# Side-chain replacements in a minibinder against a DUF1579 domain-containing protein

The surface covered by the binder consisted of strands bearing aliphatic and aromatic side chains, bordered by loops with many charged residues. It belonged to a bacterial DUF1579 domain-containing protein, of which the sequence here may be a single domain.

Target sequence: MVALFAALILAKAETPLDRLPGKWTSLETLTKGDGSKATLRLKGENRWIYPGELLEISESYRIDGEKEDGNNHILIRLHPDGKMTMWWHVPKAAKPLTFEGTSDEKGLVFTQDNGRLRISYMWDGKDDYDAKLEVKAPDKAEWQSRTVARYTRQK

The 64-residue minibinder met this surface mainly through its first and third helices.

Starting sequence: MNFDKEAEQKAYLVYIDYLLFGPIPETVEEGLEQLRKLLKKIPNMPEELIEEVLEEYYDQMTPD

Structure prediction before any mutation:
Amino acid sequence: MVALFAALILAKAETPLDRLPGKWTSLETLTKGDGSKATLRLKGENRWIYPGELLEISESYRIDGEKEDGNNHILIRLHPDGKMTMWWHVPKAAKPLTFEGTSDEKGLVFTQDNGRLRISYMWDGKDDYDAKLEVKAPDKAEWQSRTVARYTRQK
Amino acid sequence: MNFDKEAEQKAYLVYIDYLLFGPIPETVEEGLEQLRKLLKKIPNMPEELIEEVLEEYYDQMTPD
């Protein structure tokens, strides 16, 4: 009975976010505003809050050489037309950073509503993906990389 | 308003680095003070531009 029920659930249509659920670790290069680089080590757990509709990304990280952990809390809503909205909740901030997202076979791209931040996910099979955070400021500059990350699924 | 584009880029990058990867302040006022210090380290940064960036930080950190 349970196995049949689980199989019926798995037969639902695939979504652009299906690679994200799970436990992840990443090794990231952060390029600071002065051009210097730091290594950021991250653990995350991503899960559906409402299957097929709302996904949570919950991460903790440490920048090498720093004493305190950082945290990311992100929600992604998948809309019926296949587009997505992302809210990135920064600690102590009253408002999230808000992004609109699209997908294709290779990954996801989220662009902040004011056009200043862009987050990309680039799938590499089911158990790995690359991610980056890019900044474009002022309103005409090319996108500059701030983080480049390799995520690996954990058991 | 019509700031040098290089200054705008530098100020915004300092703001984003602080917001996303900087120390977590206990209060918004502490955050404003810390961010102002970082912005003042940029050579020839116009005070009016610093104030605009601080206003953006304040808006992000406080409810509507």

All structures and binding outcomes described here were computed rather than measured. Each design was made from, and compared with, the best one up to that point, called the parent sequence.

1. The replacement p.Tyr12His, in helix 1, was predicted to be deleterious. Tyrosine had rested against target Arg116, Val135 and Ala137, whereas histidine reached only Arg116. A new hydrogen bond to that arginine apparently did not make up for the smaller ring's lost packing, and Tyr12 stayed.

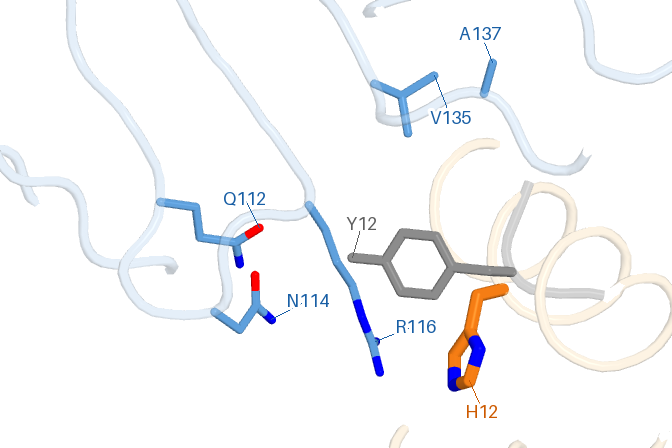
The p.Tyr12His site near target Arg116, Val135 and Ala137, with the old side chain gray, the new one orange and target residues blue. Throughout, dashed lines are the polar contacts of just the one model drawn; the text counts only contacts that most of the models share.

2. Further along helix 1, p.Leu20Met was expected to reduce affinity. Methionine kept the backbone hydrogen bond to target Tyr61 and the contact with Trp88, and also reached Leu97 and Leu133. Ordering its flexible chain may have cost more than the added contacts returned.

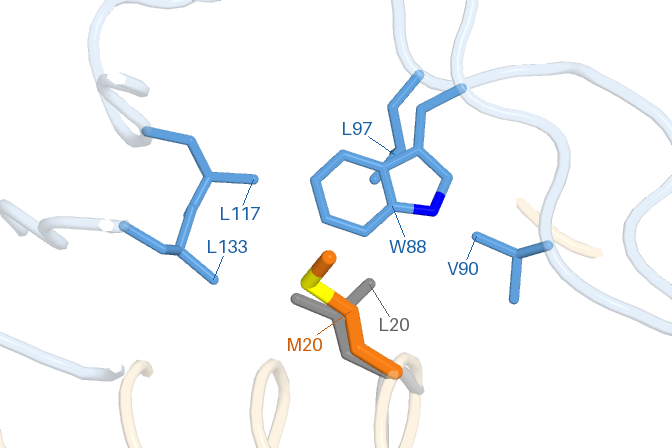
The p.Leu20Met site with target Trp88, Leu97 and Leu133.

3. A design combining p.Gln9Ile, p.Tyr12Glu and p.Pro63Ser was expected to be a far weaker binder. In the parent sequence, Gln9 and Tyr12 both touched target Ala137, while Pro63, in the tail, only grazed target Ala94. The variant could not be placed reliably. Losing the aromatic ring was a plausible cause, but no replacement was isolated.

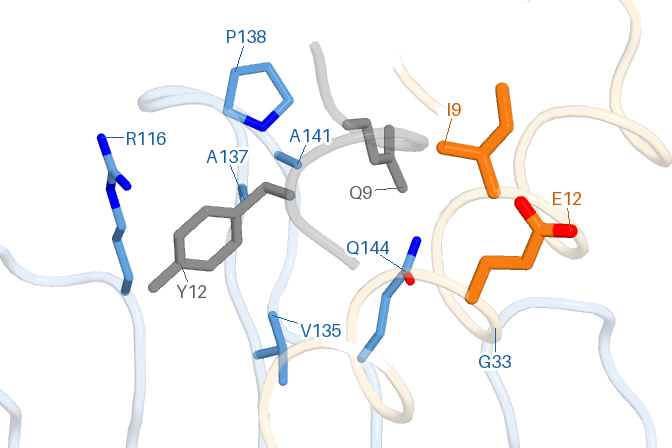
The replacements p.Gln9Ile and p.Tyr12Glu, overlaid on the parent's pose, near target Arg116, Val135 and Ala137.

4. The replacement p.Leu20Ala was computed to be unfavorable. Alanine preserved the backbone bond to target Tyr61 and still touched Trp88, but its methyl group probably filled this hydrophobic space less well.

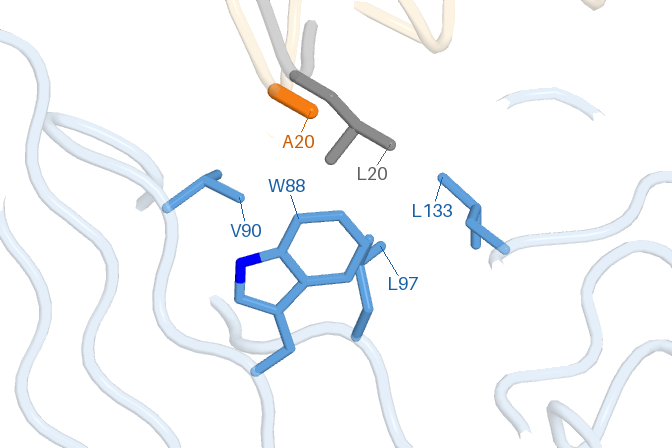
The p.Leu20Ala site with target Trp88 and Val90.

5. At the same position, p.Leu20Ile was predicted to be neutral. Contacts with target Tyr61 and Trp88 persisted, and the parent sequence kept leucine. Together, the variants suggested a preference for a bulky, branched aliphatic side chain over a small or flexible one.

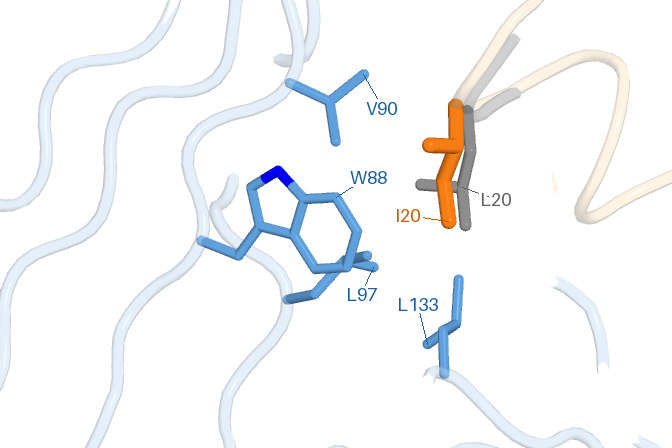
The p.Leu20Ile site with target Trp88 and Leu133.

6. Together, p.Asp17Thr, p.Leu19Ile and p.Leu20Met in helix 1 were predicted to be damaging. Threonine gave up aspartate's salt bridge to target Arg146 and its hydrogen bond to the Gly33 backbone. Isoleucine retained target Leu97 but lost Val90. Methionine repeated its earlier contacts and had already been unfavorable alone, so the cost of the other replacements remained unclear.

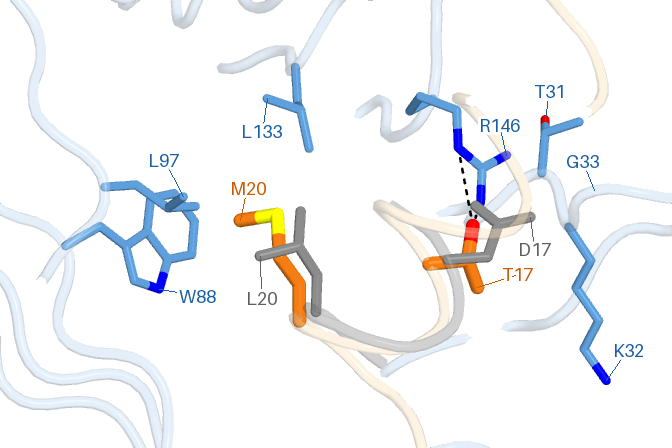
The p.Leu20Met and p.Asp17Thr sites with target Gly33, Trp88 and Arg146.

7. The design carrying p.Leu13Asp, p.Asp17Tyr and p.Phe21Gly, all in helix 1, was expected to be a weaker binder. Binder Asp13 formed a salt bridge with target Arg146 but lost Val135, and binder Tyr17 lay against target Leu30, Lys32 and Gly33. Glycine removed a ring that had nestled among target Leu30, Leu40, Tyr61, Leu133 and Thr147. That loss may have dominated, although the effects were not separated.

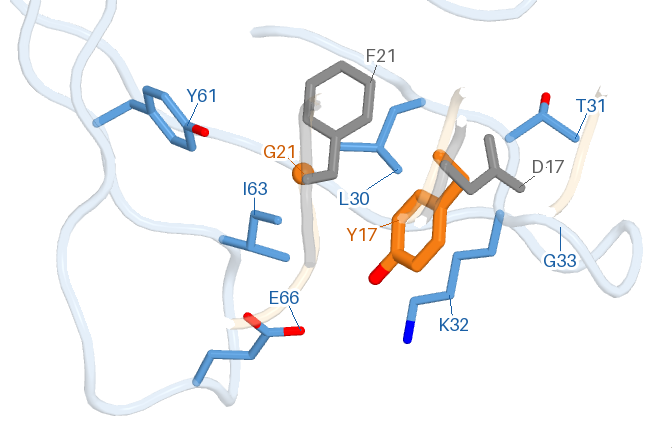
The p.Asp17Tyr and p.Phe21Gly sites with target Leu30, Lys32 and Tyr61.

8. In the loop after helix 1, p.Ile24Thr was predicted to be tolerated, with no clear gain. Threonine touched target Pro91 and Lys92 as isoleucine had, suggesting that this spot did not require a fully nonpolar side chain. The starting design remained the parent sequence.

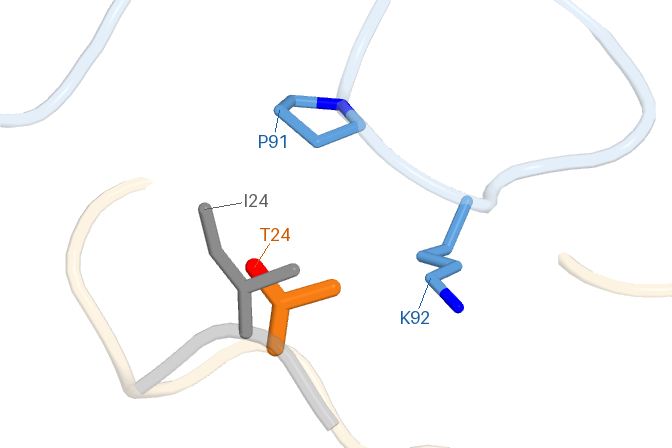
The p.Ile24Thr site with target Pro91 and Lys92.

9. The helix 1 replacement p.Ile16Tyr was expected to enhance affinity. Isoleucine had contacted target Leu117. Tyrosine kept that contact, extended to Arg116 and hydrogen-bonded to Gln112. A ring with a polar tip seemed to suit this boundary between nonpolar and polar surface, and it was carried forward.

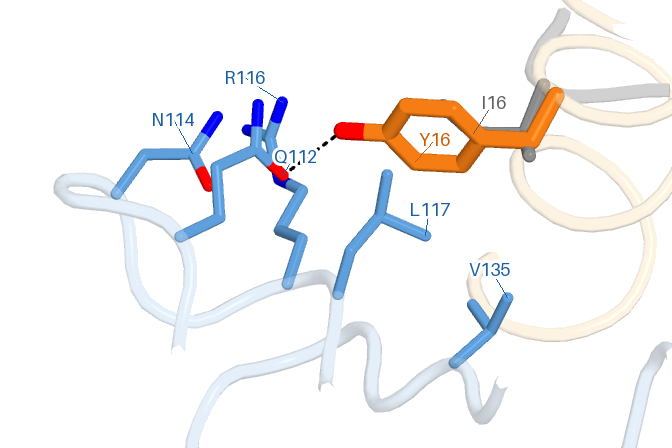
The p.Ile16Tyr site with target Gln112, Arg116 and Leu117.

10. On its own, p.Asp17Tyr was predicted to be beneficial, and it joined the parent sequence. It exchanged the salt bridge to target Arg146 for packing against Leu30, Lys32 and Gly33. Covering that patch was apparently worth more than the ion pair. In design 7, the accompanying replacements had probably masked this benefit, though the parent sequence also differed.

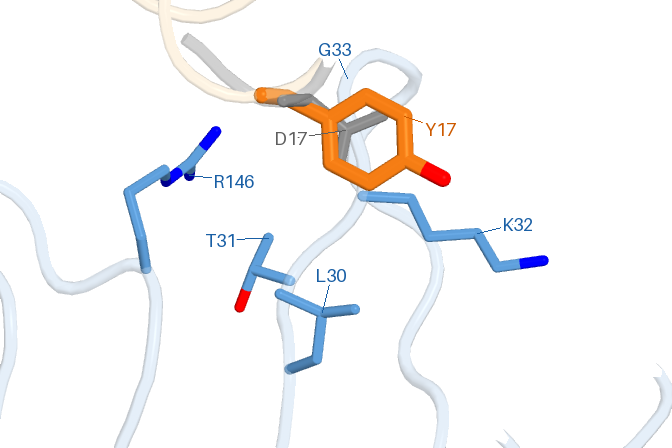
The p.Asp17Tyr site with target Leu30, Lys32, Gly33 and Arg146.

11. In helix 2, p.Lys40Glu was computed to be strongly unfavorable. The lysine had made no consistent contact with the target, and the variant had no dependable binding geometry, so contacts did not explain the result. The charge reversal may have disturbed the binder itself.

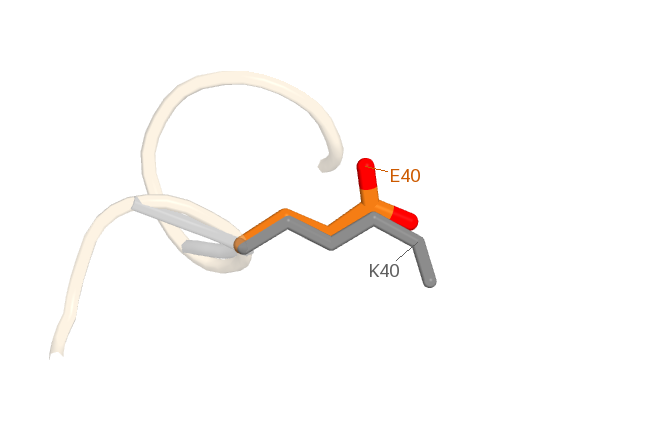
The p.Lys40Glu site overlaid on the parent's pose, with no target residue close enough to draw.

12. Near the binder's amino terminus, p.Asp4Asn was predicted to be neutral and was not retained. Neither side chain engaged the target steadily from this loop, consistent with its charge mattering little.

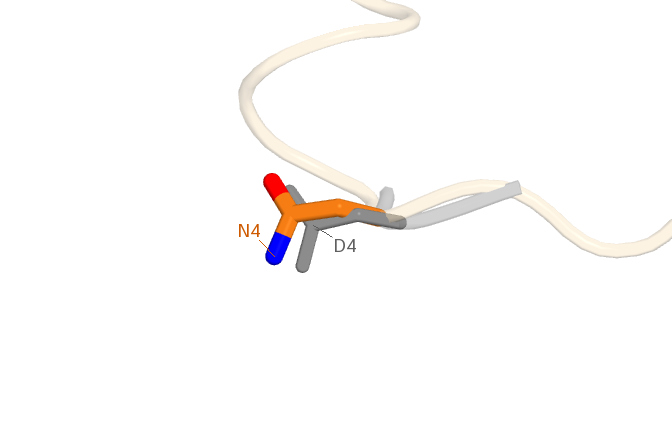
The p.Asp4Asn site, with no target residue close enough to draw.

13. The replacement p.Glu8Gln, early in helix 1, was expected to reduce affinity sharply. Glutamate had leaned on target Pro138, and the variant's position on the target was uncertain. That modest contact did not explain why a similarly sized, uncharged side chain fared so poorly.

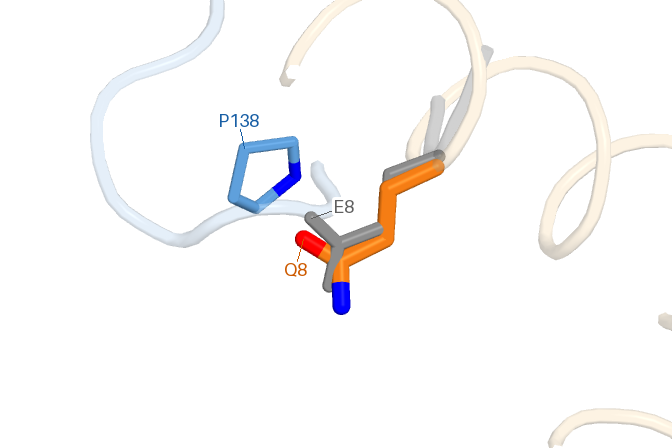
The p.Glu8Gln site overlaid on the parent's pose, beside target Pro138.

14. In helix 3, p.Gln60Val was expected to leave affinity about unchanged and was not adopted. Glutamine had hydrogen-bonded to the backbone of target Ala94 and Lys95. Valine bonded to both through its own backbone, which probably made the side-chain amide dispensable.

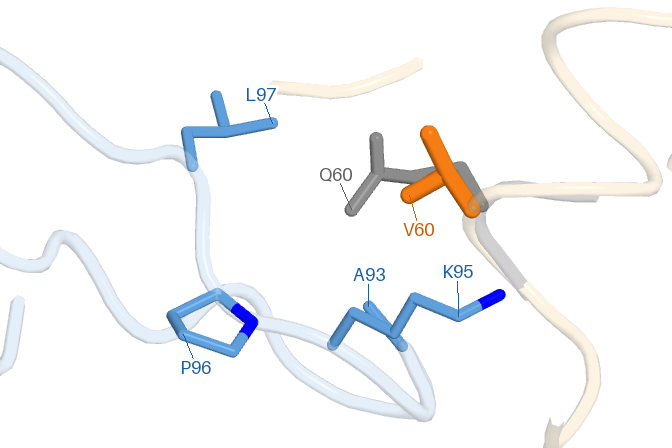
The p.Gln60Val site with target Lys95, Pro96 and Leu97.

15. The replacement p.Tyr16Asn was predicted to be severely damaging. In the parent sequence, tyrosine hydrogen-bonded to target Gln112 and Asn114 while lying against Arg116, Leu117 and Val135. No trustworthy complex emerged with asparagine, which was presumably too short and polar to do both jobs.

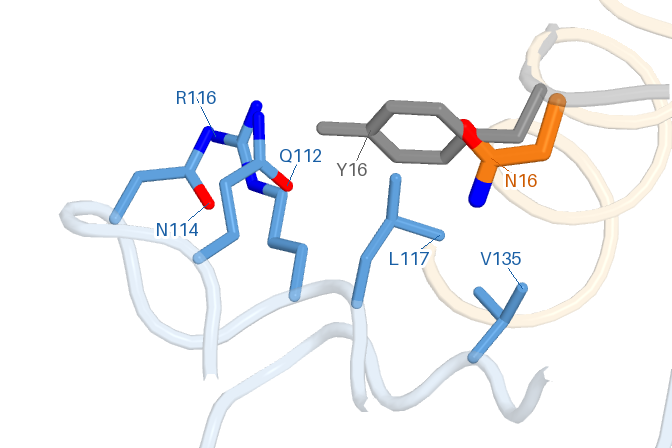
The p.Tyr16Asn site overlaid on the parent's pose, near target Gln112, Asn114 and Leu117.

16. With p.Leu19Phe, the design was expected to be a much weaker binder. Leucine had fitted against target Val90 and Leu97. The variant could not be positioned with confidence, perhaps because the larger, rigid ring lacked room there.

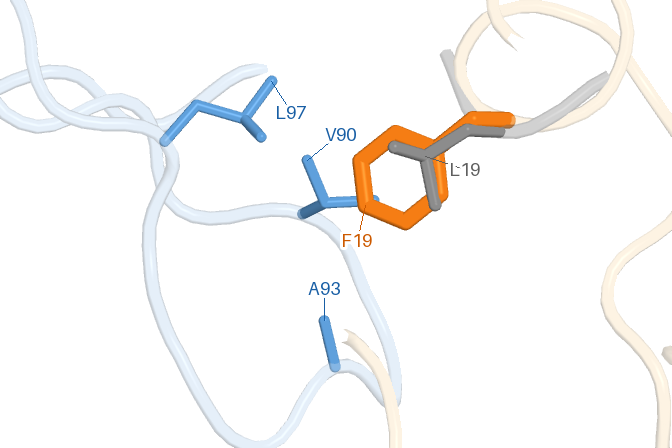
The p.Leu19Phe site overlaid on the parent's pose, near target Val90, Ala93 and Leu97.

17. The combination of p.Glu6Asp, p.Leu13Glu and p.Gln60Val was predicted to be advantageous and became the parent sequence. Binder Glu13 kept leucine's packing against target Val135 and Arg146, lost Gln144, and added a salt bridge to Arg146, the former partner of binder Asp17. Binder Val60 gained contact with target Leu97, while position 6 still made no steady contact. The salt bridge was an appealing explanation, since p.Gln60Val alone had been neutral, but no design isolated it.

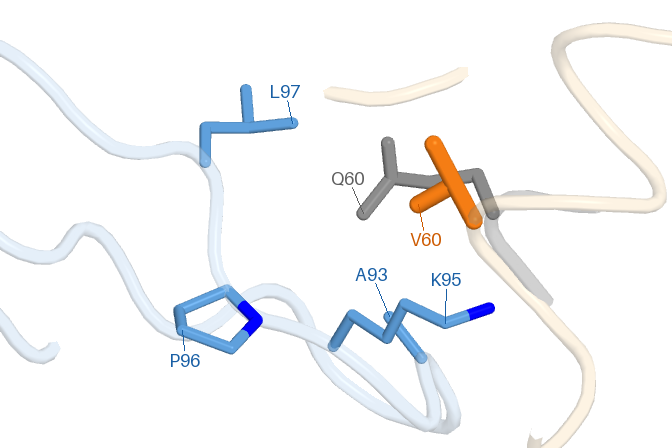
The p.Gln60Val site with target Ala93, Lys95 and Leu97.

18. In helix 3, p.Glu56Arg was computed to be highly unfavorable. Glutamate had formed a salt bridge with target Arg116 and a hydrogen bond to Asn114. The variant had no reliable bound arrangement, plausibly because it set one positive charge against another.

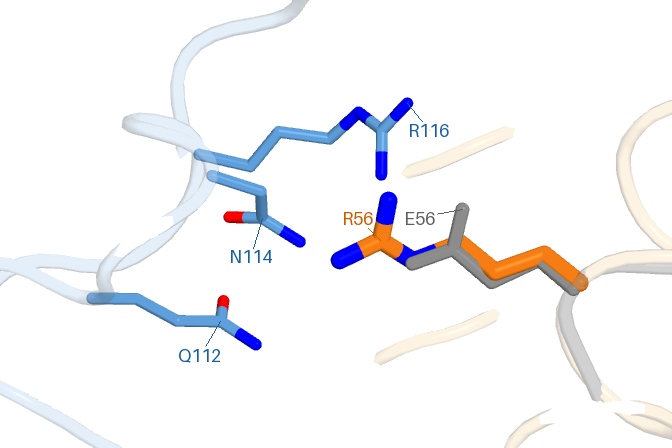
The p.Glu56Arg site overlaid on the parent's pose, near target Asn114 and Arg116.

Design 17 was the best overall and was expected to be a far stronger binder than the start. It carried p.Glu6Asp, p.Leu13Glu, p.Ile16Tyr, p.Asp17Tyr and p.Gln60Val, and its interface was predicted with confidence.

Final sequence: MNFDKDAEQKAYEVYYYYLLFGPIPETVEEGLEQLRKLLKKIPNMPEELIEEVLEEYYDVMTPD

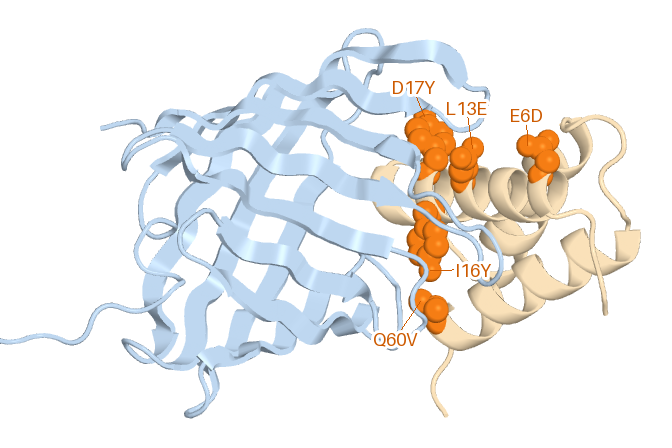
The whole final complex, with the target pale blue, the binder pale orange and side chains that differ from the start as orange spheres.

The predictions favored a binder whose first helix covered the target with aromatic and branched side chains. Tyrosine suited position 16, beside target Gln112 and Leu117, and position 17, over target Leu30, Lys32 and Gly33. Binder Tyr12 and Leu19 were best retained, as probably was Phe21, and position 20 accepted leucine or isoleucine. Around this core, the favored design paired binder Glu13, Glu56 and Asp64 with target Arg146, Arg116 and Lys95, respectively, while position 60 held a target loop through backbone bonds. The predictions argued against shrinking the aromatic residues, placing phenylalanine at 19, using alanine or methionine at 20, or making 56 positive. They also favored keeping binder Glu8 and Lys40, for reasons the interface contacts did not reveal.